Engineer: The target is a TlpA family protein disulfide reductase from a Chloroflexota bacterium: MTGRGPRSTLGRAALLGLLLALAGCTLQPDVSQAVPNGRVGTAAPALSAETLEGTILTIDFHQGKSVLVFWAAWCGPCRKEQPGLNTLAARYAPRGVGFYGIDMLDHDRALARAFVQEFKVSYPSLYDPSGRVAAAYEVDAPPSFVLVDQRGIVVGRYPGEASSAQLERLINQKLAISSDAASASP

The starting design is a minibinder of 68 residues: SAEKAFRIRSLLELLEDAKRFQKQRLADKRARNGGDPNSPADKALQRKIAEELRDMRERVQNKIFEIL

The two are predicted to dock like this:
Amino acid sequence: MTGRGPRSTLGRAALLGLLLALAGCTLQPDVSQAVPNGRVGTAAPALSAETLEGTILTIDFHQGKSVLVFWAAWCGPCRKEQPGLNTLAARYAPRGVGFYGIDMLDHDRALARAFVQEFKVSYPSLYDPSGRVAAAYEVDAPPSFVLVDQRGIVVGRYPGEASSAQLERLINQKLAISSDAASASP
Amino acid sequence: SAEKAFRIRSLLELLEDAKRFQKQRLADKRARNGGDPNSPADKALQRKIAEELRDMRERVQNKIFEIL
């Protein structure tokens, strides 16, 4: 008798069907392919900011290849992956790759410094409590990685949690570093 | 698009990570200090946590609006 029933249900089903059709197969992510290519090939934004210790650090990208590590003290995955990052930083330093932390969206510098002390972070970190540096690099959330070559060009990005092996492959590929002595065989 | 959906998901996960951390921070403080939620130190931490989470929610909301 009253018309409350099927039109409402039918309208919702049609809307859901339309949303699925628009999303298509692009919802199934190779997120490393869909996201890491944003801003790849463009100049890295200038990077000069206060460190967690209160000094000013200016990163001159033309002095070496760079891995920018976006992290936060409150970020669980960042805590899990930090020991592996220390190992990679030590391994790649003699190969001309510098690691630099960006402590994004941490309003409590003391907690950020406690993170650095707890995990014995081997490289300096810039303090980015407002997320201004993260925004300039189009980083939405930690963890995230941005690779900058000696031309000052963003050559790679990895949004989200990365294993040491994944990050090492990205560094070798995007910063043009030979992976080991086995590949050097003539 | 798939890129917009991924970015929005990442921002929502960021907010959930911040909430989990602040919950654990408060619990750890209470375990060390006898757990009185009405003490001045506990109320100060609660206020600080609320402010930090409010700032994070606003940032996430603004960023989502920019994406949409």

What does the site look like?

Analyst: The target offers a mostly nonpolar patch at W74, L105 and L111, two acidic side chains at D108 and D140, and a loop running from V139 to P143. The binder lays two helices across this surface. Its L14, D17, A18, F21 and M56 gather around target W74, while its R7 pairs with D140 and its R25 and K48 pair with D108. All the structures and effects on binding here are model predictions, with no measurement behind them.

Engineer: Take the start as the reference, to be replaced whenever a variant does better. What does S10R in the binder's first helix do?

Analyst: Predicted affinity increases greatly. Serine only grazes target A141, whereas arginine lies against it and hydrogen bonds to the backbone of A141, P142 and P143. A long side chain tipped with hydrogen bond donors probably suits this loop because it reaches carbonyl oxygens that serine cannot. S10R joins the reference.

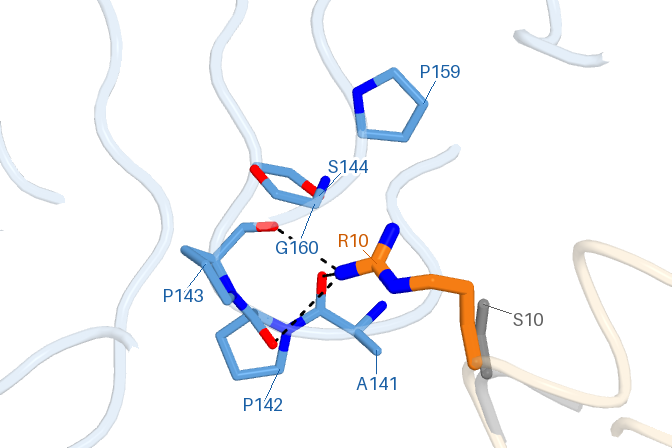
Binder change S10R beside target A141, P142 and P143, with the old side chain in gray, the new one in orange and target residues in blue. Dashes in these pictures mark polar contacts in a single prediction; a bond that most other predictions lack is treated as absent in the text.

Engineer: What about F21M, further along that helix?

Analyst: The calculation strongly disfavors it. Phenylalanine touches both W74 and L111 of the target, but methionine keeps only W74. The salt bridge from binder K48 to target D108 also disappears. A broad, rigid ring seems to span this patch better than a flexible chain, and F21 stays.

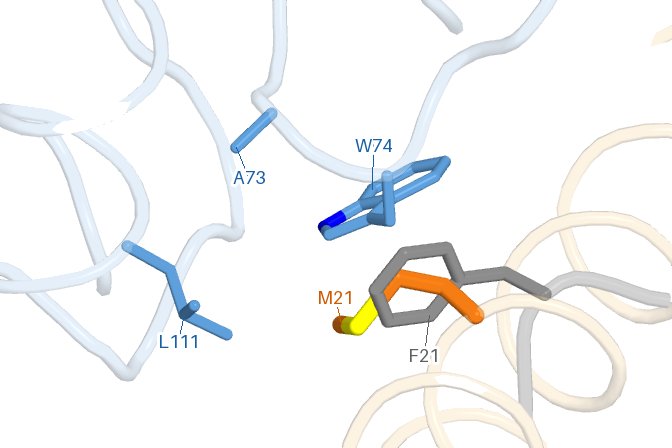
Binder change F21M with target A73, W74 and L111.

Engineer: How does R7N, near the start of the helix, fare?

Analyst: Predicted affinity decreases sharply. Arginine forms a salt bridge with target D140, while the shorter, neutral asparagine finds no lasting partner. Binder R59 and K63 engage D140 instead, but binder R10, L11 and R25 lose their respective contacts with P142, D140 and L111. The rearrangement apparently cannot replace the original pairing, so R7 is kept.

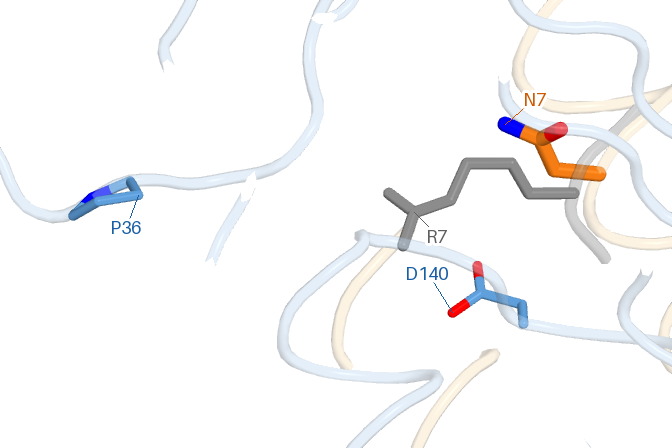
Binder change R7N with target P36 and D140.

Engineer: And R9I, in the same helix?

Analyst: Predicted affinity is essentially unchanged. Neither arginine nor isoleucine holds a contact with the target here, which may be why this charge can go at no clear cost. The reference keeps R9.

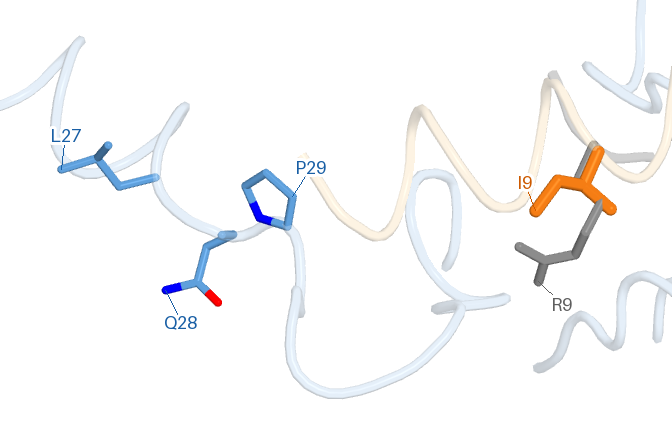
Binder change R9I with target L27, Q28 and P29.

Engineer: What happens with R25W, later in the first helix?

Analyst: It is heavily disfavored by the calculation. Arginine pairs with target D108 and rests against L111, using both its charged tip and its hydrocarbon stem. The tryptophan variant cannot be placed reliably on the target, so its contacts are unknown. Lost charge and added bulk are both plausible causes. R25 remains.

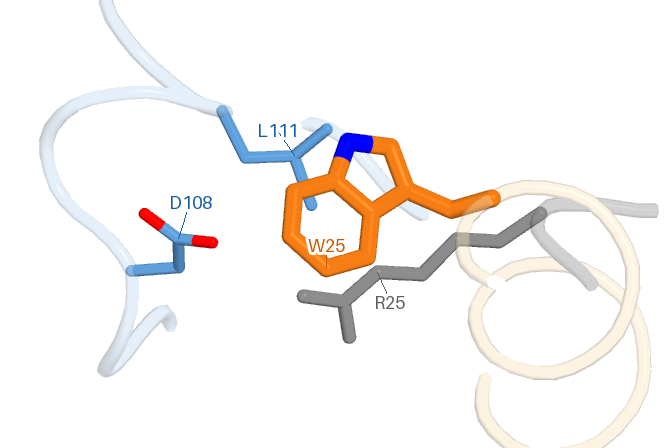
Binder change R25W with target D108 and L111.

Engineer: On the second helix, what does R59L do?

Analyst: The calculation has no clear preference. Arginine sits against target L105 and hydrogen bonds to the S130 backbone. Leucine preserves only the L105 contact, and binder R10 also loses its bond to target P142. Those bonds may add little here, or leucine's packing may offset their loss. The reference stays as it is.

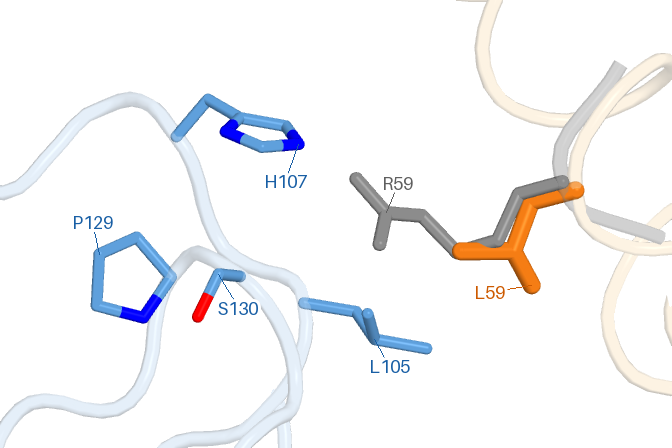
Binder change R59L with target L105, H107, P129 and S130.

Engineer: What about D17N, in the middle of the first helix?

Analyst: Predicted affinity decreases, so D17 is retained. Both side chains lie against target W74, and the contacts do not explain the difference. Because the two are so close in shape, the negative charge may matter, although D17 has no salt bridge to the target.

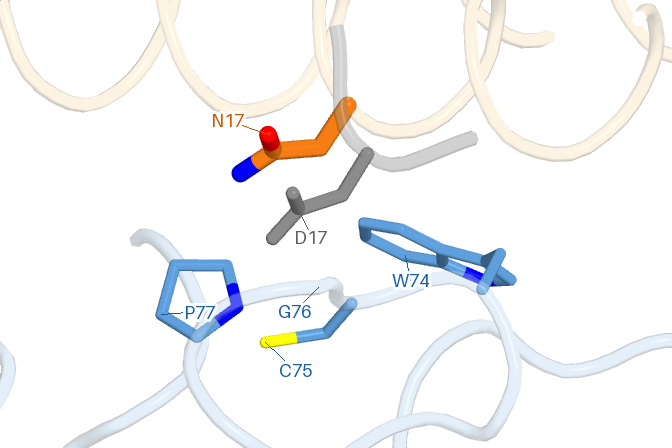
Binder change D17N with target W74, C75, G76 and P77.

Engineer: How does L11F, also in the first helix, compare?

Analyst: This variant is disfavored by the calculation. Either residue leans on target D140. With phenylalanine, binder F6 gains a contact with target V35, while binder R10 loses its bond to P142. The larger ring may disturb the fit beside the loop, but R59L loses that same bond without a clear penalty, so the cause is uncertain. L11 stays.

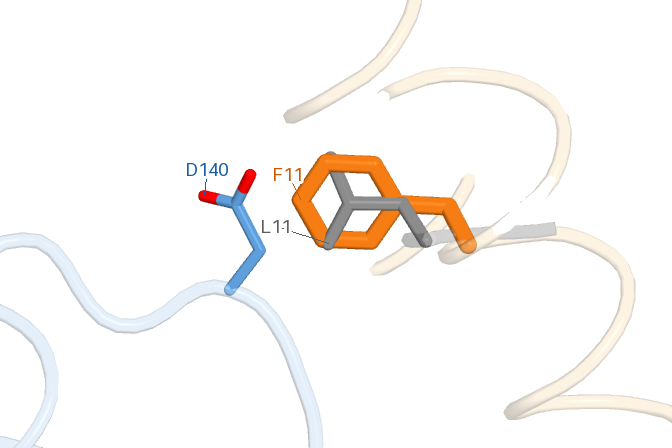
Binder change L11F with target D140.

Engineer: Back at position 7, what does R7H give?

Analyst: A large decrease in predicted affinity. Histidine gives up the salt bridge to target D140 and makes no persistent contact in its place. Binder K63 packs against D140 and pairs with it, without rescuing the variant. Histidine is short and mostly uncharged at neutral pH, so this result and R7N both suggest a need for reach and positive charge. R7 is kept.

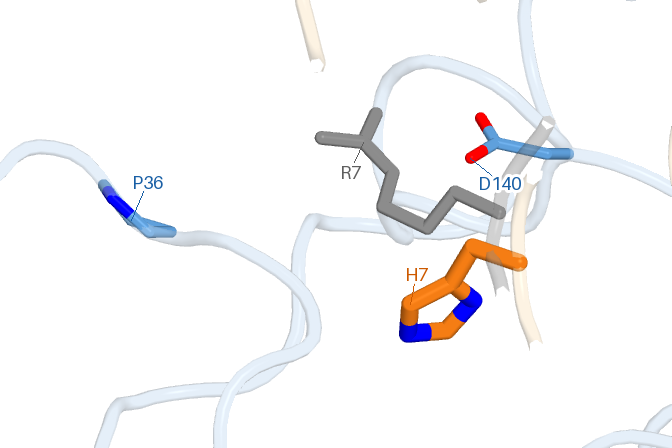
Binder change R7H with target P36 and D140.

Engineer: And R10Y?

Analyst: The calculation disfavors it by a wide margin. Arginine bonds to the target backbone from A141 to P143, but the tyrosine variant yields no trustworthy arrangement to compare with that. A lone hydroxyl may be a poor substitute for arginine's branched, donor-rich tip. The reference keeps R10.

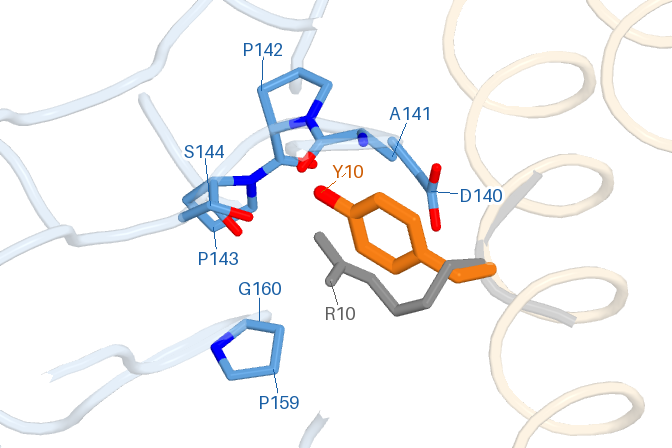
Binder change R10Y, laid onto the earlier design's pose, with target D140 through S144, P159 and G160.

Engineer: What does D17S do?

Analyst: Predicted affinity decreases. Serine still touches target W74, and binder L14 gains a contact with L105. However, binder R25 and K48 both lose their salt bridges to target D108, and R25 leaves L111. Since asparagine and serine both fall short, the carboxylate may help indirectly, perhaps by influencing how the helix sits. D17 remains.

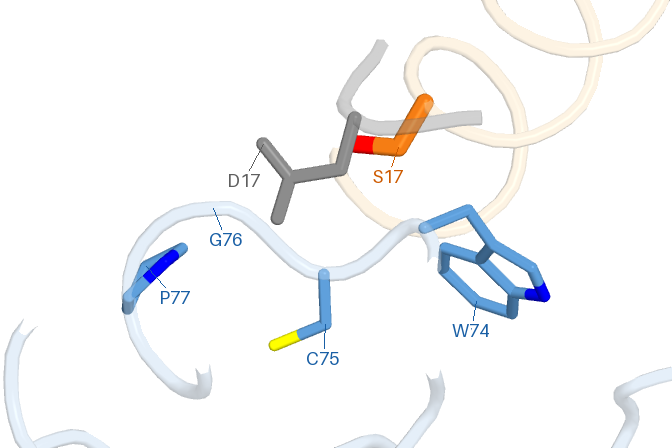
Binder change D17S with target W74, C75, G76 and P77.

Engineer: How about R59Y on the second helix?

Analyst: It is favored by the calculation. Tyrosine keeps the contact with target L105 and trades arginine's backbone hydrogen bond at S130 for one at D140. Binder K63 also gains a salt bridge to D140. A ring that packs while its hydroxyl bonds could explain why tyrosine helps where leucine does not, though K63 may contribute. The reference now carries S10R and R59Y.

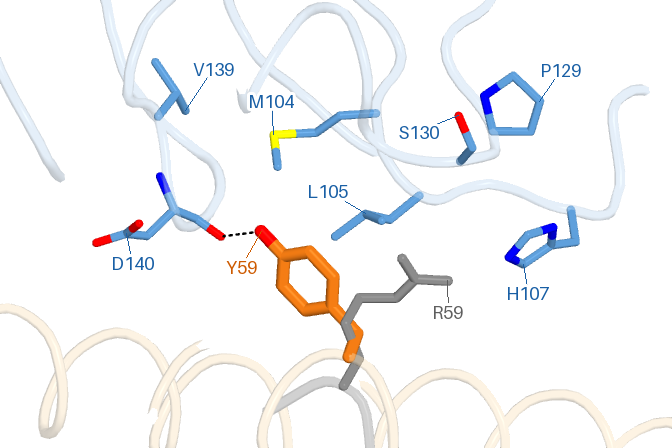
Binder change R59Y with target L105, S130 and D140.

Engineer: What about D55L, one helical turn earlier?

Analyst: Predicted affinity increases. Aspartate scarcely reaches target H107, while leucine settles against it. A nonpolar side chain can cover a histidine ring without the cost of stripping water from a charge, which is a likely source of the gain. D55L is carried forward too.

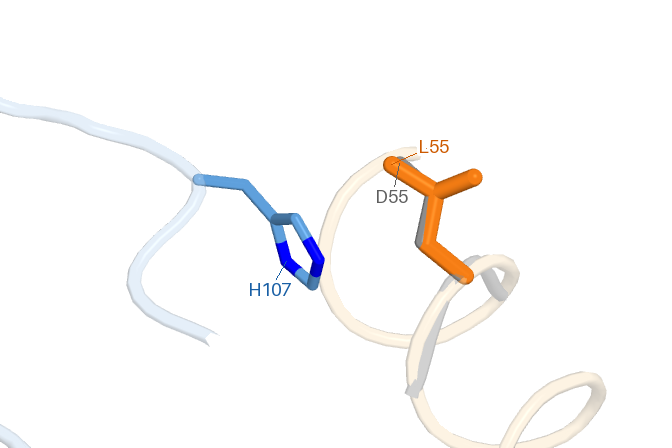
Binder change D55L with target H107, the old binder laid onto the new pose.

Engineer: How does R10Y fare against this reference?

Analyst: It is disfavored by the calculation. Here arginine bonds to the backbone of target A141, P142 and P143 and to S144, and it touches A141 and P159. Tyrosine lies against A141 and G160 and keeps the bonds to P142 and P143, but lacks those to A141 and S144. It seems to reproduce only part of arginine's network, and R10 stays.

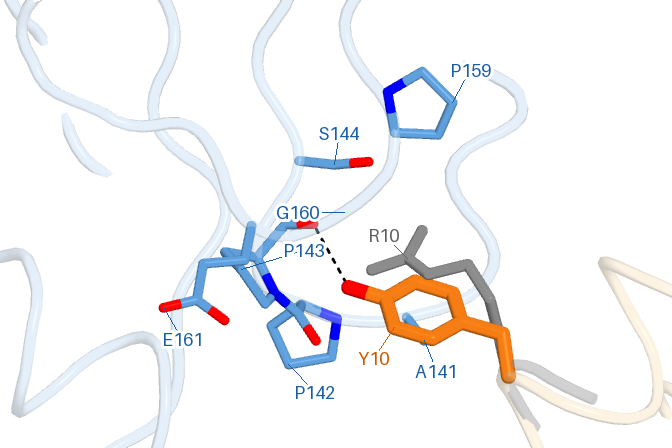
Binder change R10Y with target A141 through S144, P159 and G160.

Engineer: What does A5L, early in the first helix, do?

Analyst: Predicted affinity holds about level. Alanine just brushes target A23, and leucine makes no consistent contact, so the extra nonpolar surface appears to go unused. The change is not adopted.

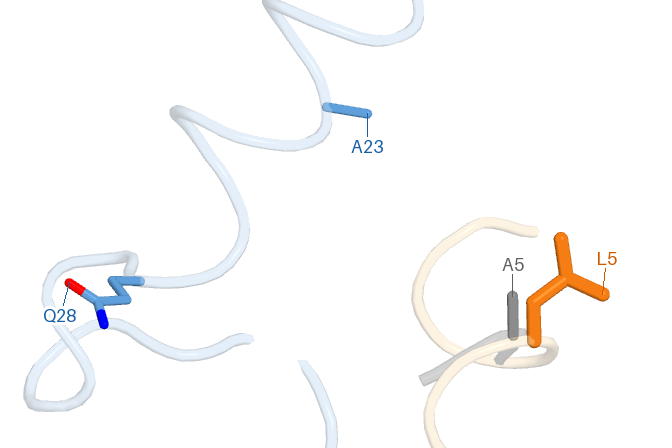
Binder change A5L with target A23 and Q28.

Engineer: And I8V, a turn further on?

Analyst: The calculation neither favors nor disfavors it. Isoleucine only skims target L20, and the smaller valine has no stable contact. There is probably little packing to lose, and the reference keeps I8.

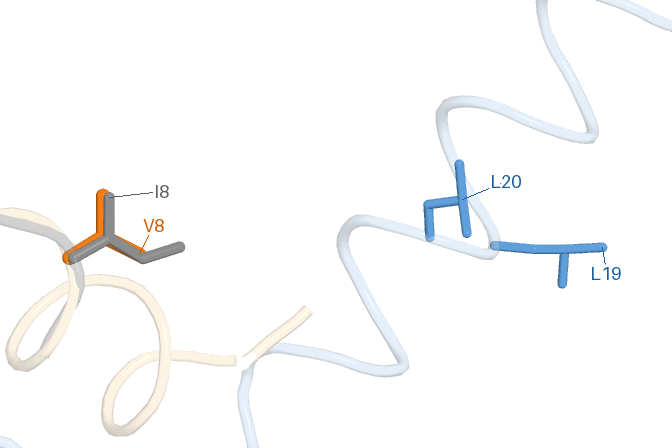
Binder change I8V with target L19 and L20.

Engineer: What about K48R in the second helix?

Analyst: Predicted affinity stays much the same. Lysine rests against target D108 and forms a salt bridge with it, whereas arginine hardly meets it. This bridge may be dispensable, perhaps because binder R25 also pairs with D108. K48 is retained.

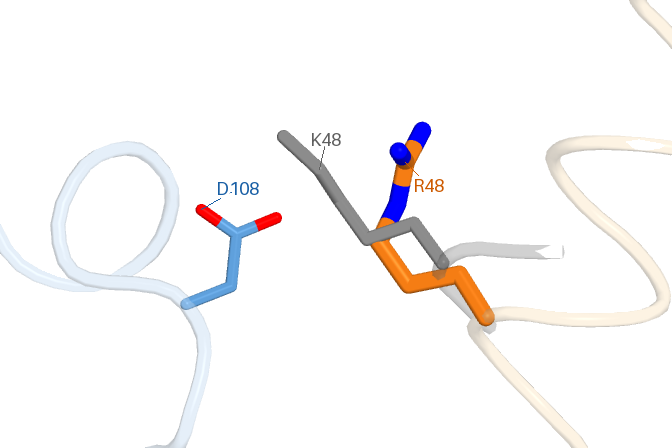
Binder change K48R with target D108.

Engineer: Which design comes out best overall?

Analyst: The one with S10R, R59Y and D55L, which the calculation strongly favors over the start and whose interface is predicted with confidence: SAEKAFRIRRLLELLEDAKRFQKQRLADKRARNGGDPNSPADKALQRKIAEELRLMREYVQNKIFEIL

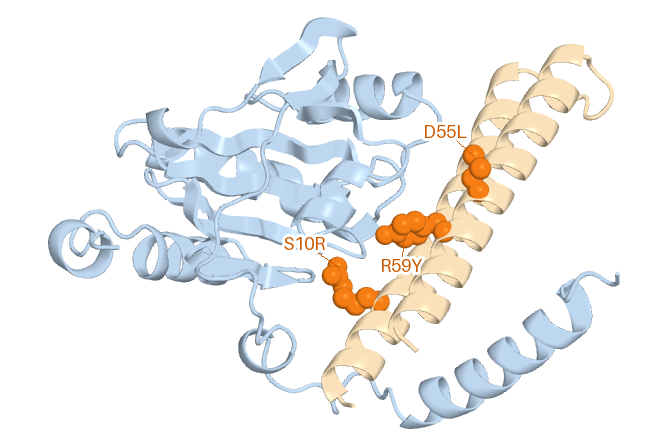
The whole final complex, with the target in pale blue, the binder in pale orange and the changed side chains R10, L55 and Y59 as orange spheres.

Engineer: So what does this target want from a binder?

Analyst: On the binder's first helix, the predictions favor arginine at 7 to pair with target D140, at 10 to bond to the backbone from A141 to P143, and at 25 to meet D108 and L111. They also favor phenylalanine at 21, spanning target W74 and L111, along with leucine at 11 and aspartate at 17, though the reasons for those last two are less clear.

On the second helix, they favor a nonpolar leucine at 55 against target H107, and tyrosine at 59, which touches L105 while reaching the D140 backbone. Binder L14, A18 and M56 complete the modelled packing around W74, but no variant tests them.

The changes to avoid, by these predictions, are shorter neutral residues at 7, serine or tyrosine at 10, bulky rings at 11 or 25, methionine at 21, and removal of the charge at 17. The substitutions tried at 5, 8, 9 and 48 make little predicted difference. Even a salt bridge can be expendable, as at 48, so a contact in a model is best judged by what happens when it is changed.